Engineer: This site on a RelE/ParE family toxin from Endozoicomonas mixes acidic, basic and greasy side chains across helices and strands. How does a nanobody satisfy them all?
Target: MKVRLSVAARDDYRKIATYLDEHCPAVTDRILDTLKFNLDRLQDHPMAGNKVGRYRKIQVVGTPYVMYYLLTTSELLVVRIFHEKQKR
Starting nanobody: EVQLVESGGGLVQAGGSLRLSCAASGRTPILDRMGWFRQAPGKERTFVARINLEENRTYYADSVKGRFTISRDNAKNTVYLQMNSLKPEDTAIYYCAAHFITEDGTLSGYWGQGTQVTVSS

The two are predicted to dock like this:
Amino acid sequence: MKVRLSVAARDDYRKIATYLDEHCPAVTDRILDTLKFNLDRLQDHPMAGNKVGRYRKIQVVGTPYVMYYLLTTSELLVVRIFHEKQKR
Amino acid sequence: EVQLVESGGGLVQAGGSLRLSCAASGRTPILDRMGWFRQAPGKERTFVARINLEENRTYYADSVKGRFTISRDNAKNTVYLQMNSLKPEDTAIYYCAAHFITEDGTLSGYWGQGTQVTVSS
């Protein structure tokens, strides 16, 4: 199954990386590597996220971030990446 | 496929300088961030410096600010680490890392194999 980020999720990813660089640059690469690792795991277990309407929501283990994603028969599309304390 | 190859390590006396290079080879996408990390014997790998390639913004660990400078060759996917005023505590294996998003939205990240820097008293 192909895993990719939507345009909005790429923007979320870059904003997360910039925020970490500005405030905690020593941890940026670890967080980004952990996001990648969790996406690879999700590729193998695409239904691991909880259903939220048309989306699925999953905590990115080892980070304070959550991902919202859509599933089709051939693709997992990450729609947004939010901080877990973002109530939206 | 991307490979990162570090070079420029070696033995230098305290107070000396070295310039490390990290070249991305193979079929390379546009890289978003590249950085340097180091690992001394028996210690965890720690952050040294990073450059955001789109904004040309640089970030440094406190222990190297004012002594080390990260830069990029605009014509190539190559970054450099200029290391001045070297101290014995800078002795470590230095690793390059890159993170990027492909045009189709896939996350990728790579680490080099490392280059040894040894600073003698």
């Amino acid at each position: 199954m192909k895993v990719r980020l939507s345009v909005a999720a790429r923007d979320d990813y870059r904003k997360i990386a910039t925020y970490l660089d500005e405030h905690c640059p020593a941890v940026t690469d670890r967080i980004l590597d952990t996001l990648k690792f969790n996406l690879d795991r999700l590729q193998d277990h695409p239904m691991a996220g909880n259903k939220v309407g048309r989306y699925r929501k999953i905590q990115v283990v080892g980070t304070p971030y959550v991902m919202y994603y859509l599933l089709t028969t051939s693709e997992l599309l990450v729609v947004r990446i939010f901080h877990e304390k973002q109530k939206r | 496929e991307v490979q990162l190859v570090e070079s420029g390590g070696g033995l230098v006396q305290a107070g000396g300088s070295l310039r490390l290079s990290c070249a991305a080879s193979g079929r390379t996408p546009i890289l978003d961030r590249m950085g340097w990390f180091r690992q001394a014997p028996g210690k965890e790998r720690t952050f040294v410096a990073r450059i955001n390639l789109e904004e040309n913004r640089t970030y440094y660990a406190d222990s190297v600010k004012g002594r080390f400078t990260i830069s990029r060759d605009n014509a190539k996917n190559t970054v450099y680490l200029q290391m001045n005023s070297l101290k014995p505590e800078d002795t470590a294996i230095y690793y390059c890392a890159a993170h990027f998003i492909t045009e189709d939205g896939t996350l990728s990240g790579y680490w080099g194999q490392g280059t040894q820097v040894t600073v003698s008293s």

Analyst: Structures and binding effects here are all computed, not measured. Numbering runs sequentially along each chain, without an antibody scheme.

Engineer: What does R33→Y + H99→F do to the interaction? Binder R33 touches target A17, T18 and D21; binder H99 touches target D29 and D33.

Analyst: It is predicted to loosen it greatly. No reliable pose emerges, perhaps because both changes withdraw polar partners from target acids.

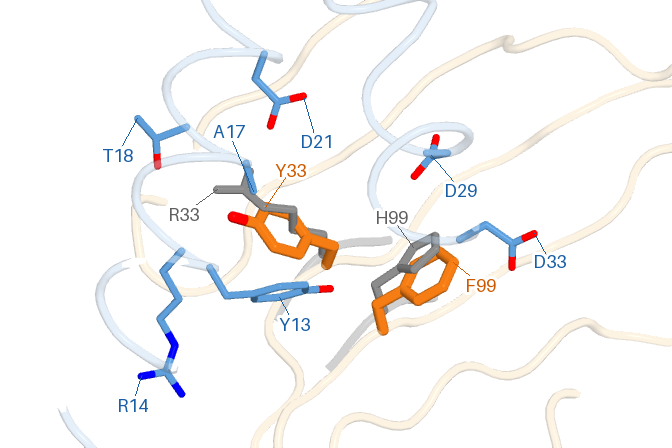
R33→Y + H99→F near target Y13, A17, D21, D29 and D33, with old side chains gray, new ones orange and target residues blue. Only one of the repeated predictions is pictured each time, with dashes for its possible hydrogen bonds; only those that persist from model to model count as bonds in the text.

Engineer: Does D32→E + N56→G tighten or loosen the complex? Binder D32 pairs with target R14; N56 has no stable partner.

Analyst: Neither; modelled binding is about unchanged, so the starting design stays. E32 keeps the salt bridge and G56 makes no lasting contact, suggesting either acid serves.

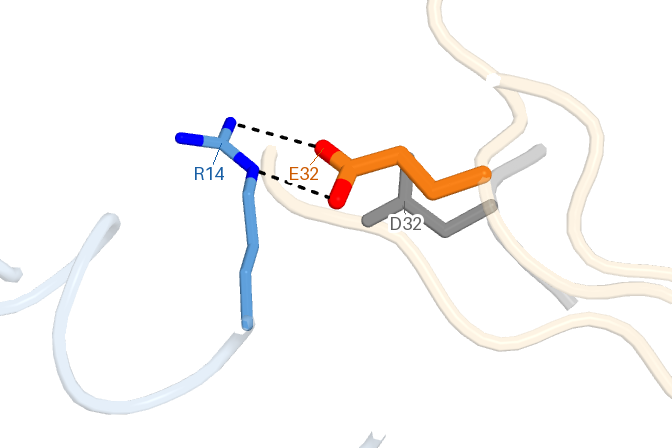
D32→E beside target R14.

Engineer: Would R33→K + I101→Q + D104→W alter the grip? Besides R33's contacts, binder I101 rests against target R10, Y13 and R14, and D104 pairs with target K2.

Analyst: Loosen it, the prediction says. K33 keeps target D21 but loses T18, Q101 loses target R14, and W104 abandons target K2. Binder D32's salt bridge also goes, so blame is probably shared.

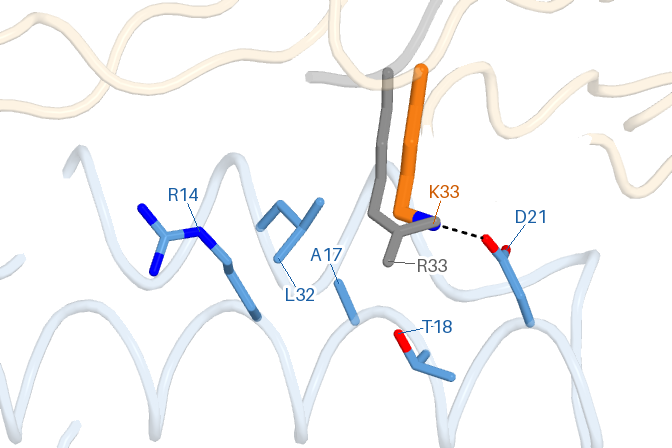
R33→K near target A17, T18 and D21.

Engineer: Does H99→R + I101→L bind less well than the current lead? The old residues meet target D29 and D33, and R10, Y13 and R14, respectively.

Analyst: No, about as well in the model, and it is not kept. R99 bridges both target acids while L101 loses target Y13, possibly offsetting effects.

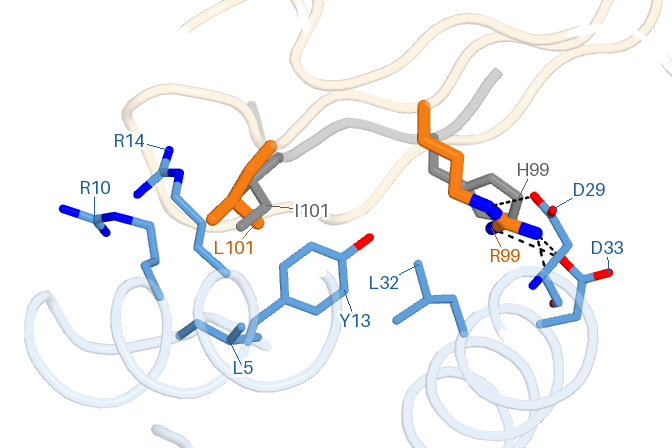
H99→R + I101→L near target R10, Y13, R14, D29 and D33.

Engineer: Is D32→E + N52→Y + T102→S a downgrade? Binder D32 pairs with target R14, N52 grazes target T18, and T102 holds nothing steadily.

Analyst: No, a predicted upgrade, and all three carry forward. Y52 lies against target D21 and hydrogen-bonds to it, while binder R33 gives up its original contacts and R57 gains target T18. E32 keeps its bridge and S102 only brushes target R10, so tyrosine is the likeliest contributor, though not isolated.

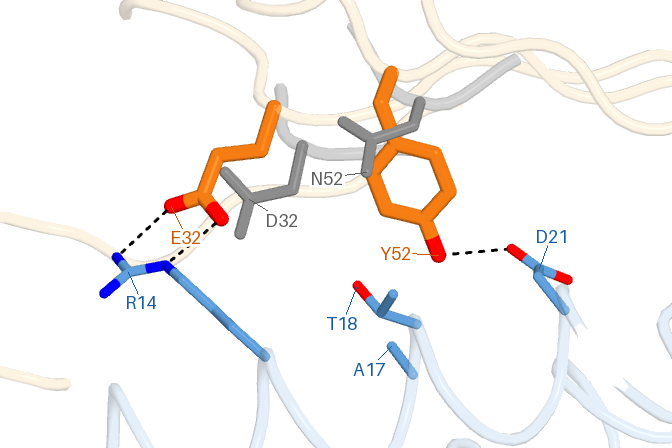
N52→Y + D32→E near target R14, T18 and D21.

Engineer: With R33→L + I101→V, is binding tightened or loosened? Binder R33 now only skims target Y13 and L32; I101 still covers target R10, Y13 and R14.

Analyst: Greatly loosened, by the look of the prediction. L33 makes little contact, V101 keeps only target R10, and binder L107 loses target L5. Thinner packing may explain it.

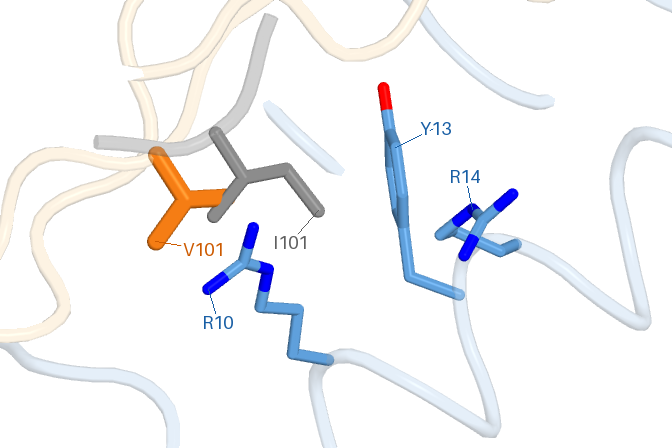
I101→V beside target R10, Y13 and R14.

Engineer: What does I101→V + L107→F do? Alongside I101, binder L107 nestles against target L5, Y13, K36 and L39.

Analyst: Nothing notable; the predicted interaction holds, and the current lead stays. F107 adds target L32 and L35, perhaps compensating as V101 loses target R14. Valine's acceptability here casts suspicion on R33→L in the previous mutant.

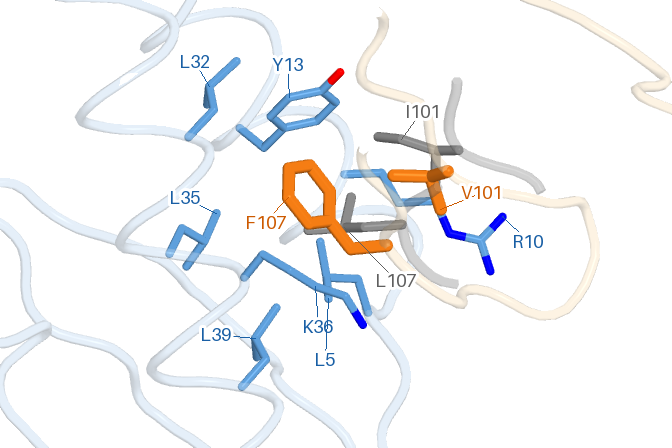
L107→F + I101→V near target L5, Y13, L32, L35 and L39.

Engineer: Does E32→Q + L107→W tighten the complex? Binder E32 pairs with target R14, and L107 occupies that largely greasy patch.

Analyst: It loosens the modelled complex. Neutral Q32 loses target R14; W107 gains target L35 and a backbone hydrogen bond to K36 but loses L39. Missing charge or excess bulk could be responsible.

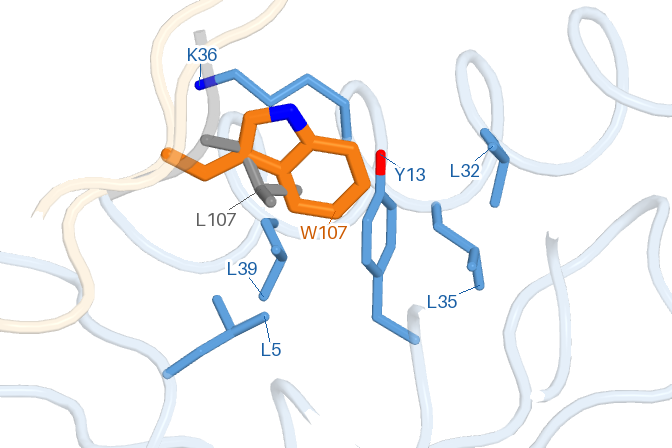
L107→W near target L5, Y13, L35, K36 and L39.

Engineer: Would Y52→L + D104→Y tighten the grip? Binder Y52 hydrogen-bonds to target D21, and D104 pairs with target K2.

Analyst: Loosen it, according to the prediction. L52 scarcely reaches target D21, and Y104 merely brushes target R4 and R10. Losing two polar links is the probable cost.

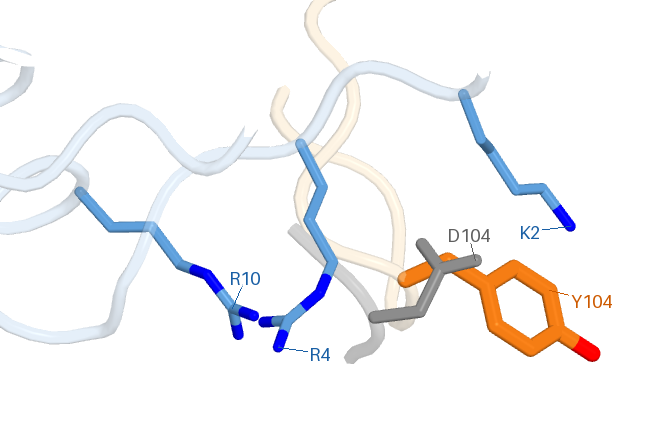
D104→Y near target K2, R4 and R10.

Engineer: Does R33→F + R57→E + S102→R bind less well? Binder R33 skims target Y13 and L32, R57 hydrogen-bonds to target T18, and S102 brushes target R10.

Analyst: Yes, far less well in the model. F33 settles against target Y13 and L32, but E57 and R102 find no stable partners. Both may face like charges, around target E22 and R10 respectively.

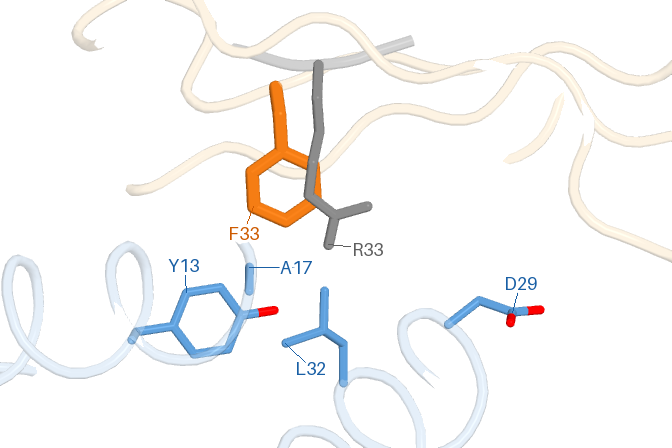
R33→F near target Y13, A17, D29 and L32.

Engineer: Is E103→S + D104→E a downgrade? Binder E103 makes a backbone hydrogen bond to target R10, and D104 pairs with target K2.

Analyst: No, a predicted upgrade, and both join the current lead. E104 keeps the salt bridge while S103 hardly touches target R10. These contacts do not explain the gain.

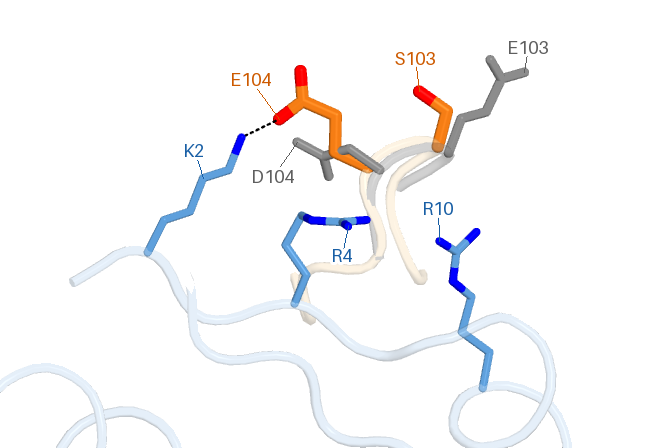
D104→E + E103→S near target K2, R4 and R10.

Engineer: With S108→G + G109→K, is binding tightened or loosened? Neither binder residue has a lasting target contact.

Analyst: Tightened, the model suggests, and both carry forward. K109 forms a salt bridge with target D33, plausibly outweighing binder Y59's lost hydrogen bond to target E22. G108 has no steady partner but might help the loop bend.

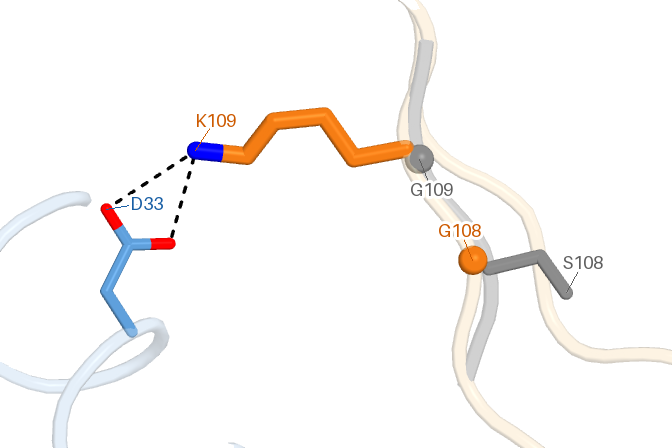
G109→K + S108→G near target D33.

Engineer: What does R33→I + Y52→R + K109→S do? Binder R33 now hydrogen-bonds to target Y13, Y52 holds target D21, and K109 pairs with target D33.

Analyst: It loosens the predicted interaction. R52 bridges to target D21 and contacts T18, but I33 loses target Y13, and S109 offers target D33 a hydrogen bond without a charge. Those losses may outweigh the new bridge.

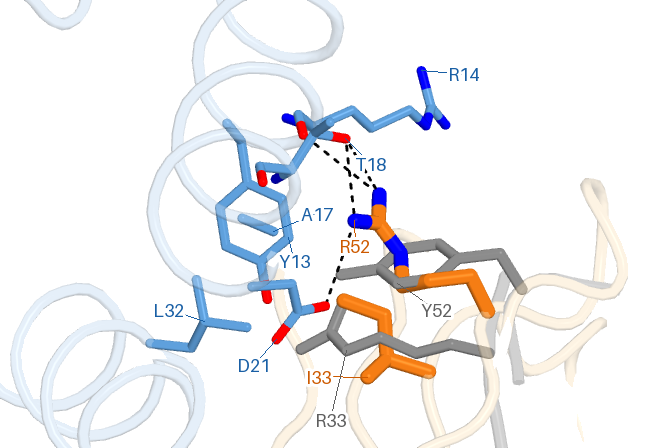
Y52→R + R33→I near target Y13, A17, T18 and D21.

Engineer: Does R50→W + S103→E tighten or loosen the complex? Binder R50 bridges target D21 and D29 and leans on T28; S103 brushes target R10.

Analyst: It loosens the computed complex. E103 regains its backbone bond to target R10, but W50 hardly meets either acid. Losing the double salt bridge is a likely cause, though the reversal at 103 may contribute.

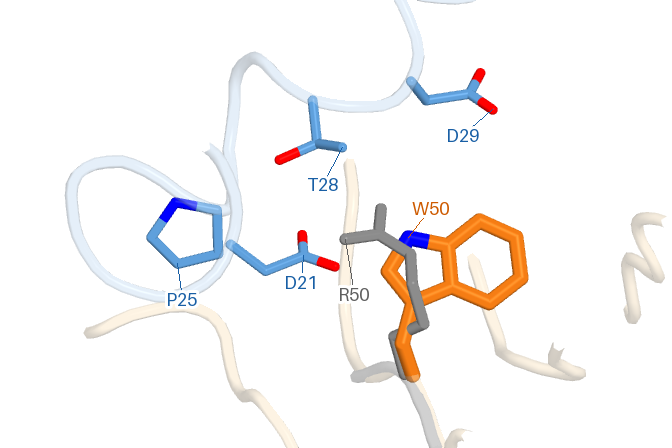
R50→W near target D21, P25, T28 and D29.

Engineer: Would Y52→L + L107→Y change the grip? Binder Y52 holds target D21; L107 now covers target Y13, K36 and L39.

Analyst: Loosen it greatly, in the prediction. L52 again forfeits the hydrogen bond, and Y107 keeps target Y13 and gains L32 but loses K36 and L39. Its hydroxyl may suit the greasy patch poorly.

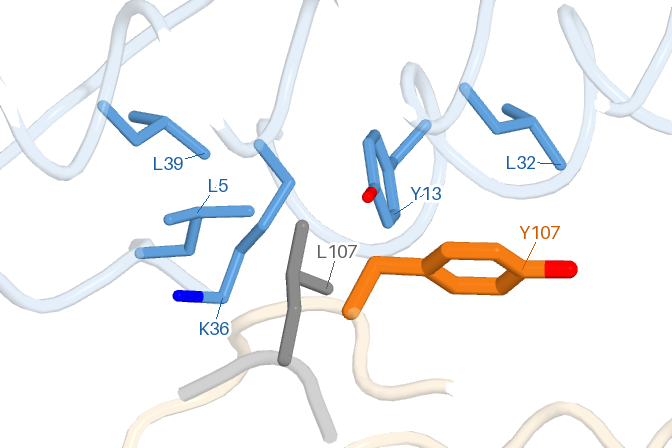
L107→Y near target Y13, L32, K36 and L39.

Engineer: Does Y52→R + E104→G + G108→S bind less well? Binder Y52 holds target D21, E104 now only grazes target K2, R4, L5 and R10, and G108 has no steady partner.

Analyst: Yes, less well as modelled. R52 again engages target D21 and T18, while binder R57 loses target T18 and R33 loses target Y13. G104 and S108 add no firm contacts. Arginine may displace its neighbors, though the loop changes could matter too.

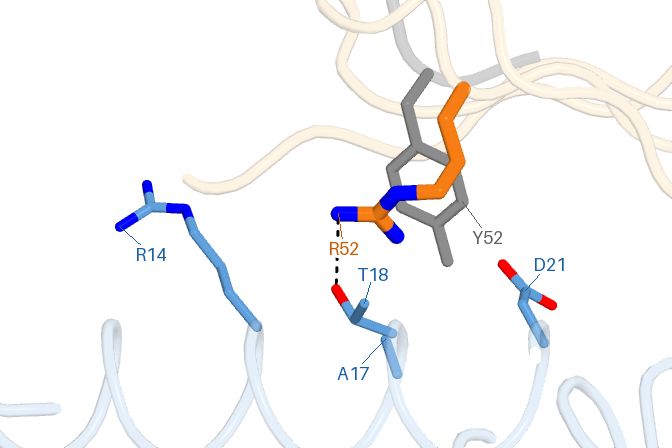
Y52→R near target R14, A17, T18 and D21.

Engineer: Which design comes out best?

Analyst: The one carrying D32→E + N52→Y + T102→S + E103→S + D104→E + S108→G + G109→K. It is predicted to bind far better than the start, with a confidently modelled interface.
Final nanobody: EVQLVESGGGLVQAGGSLRLSCAASGRTPILERMGWFRQAPGKERTFVARIYLEENRTYYADSVKGRFTISRDNAKNTVYLQMNSLKPEDTAIYYCAAHFISSEGTLGKYWGQGTQVTVSS

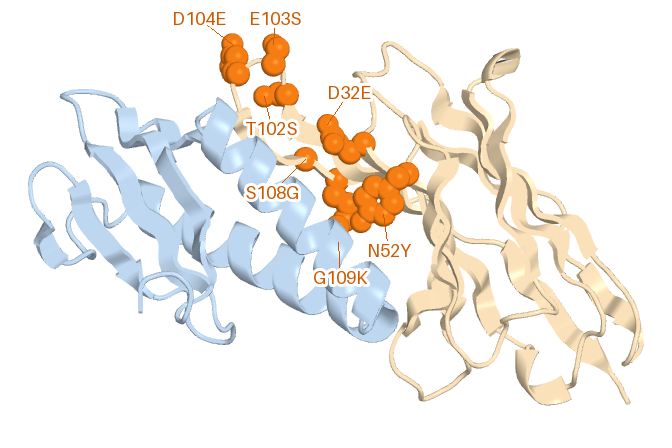
The final complex, with the target pale blue, the binder pale orange and side chains that differ from the start as orange spheres.

Engineer: What does this target want from a binder?

Analyst: The predictions favor matching each patch's chemistry. Target acids D21, D29 and D33 take binder R50, Y52 and K109: two positive charges and an aromatic hydrogen-bond donor. Target R14 takes an acid at binder 32, and target Y13 and T18 take binder R33 and R57.

Binder I101 and leucine or phenylalanine at 107 supply hydrophobic packing around target Y13. Binder F37, F47 and Y59 cover the stretch from target D21 to D29, while G105 pairs its backbone with target L5. Serine at binder 103 with glutamate at 104 is favored for unclear reasons.

The predictions discourage replacing binder R33, R50 or Y52, removing the acids at 32 or 104, and putting tyrosine or tryptophan at 107. Each of those changes comes with others, so individual blame remains an inference.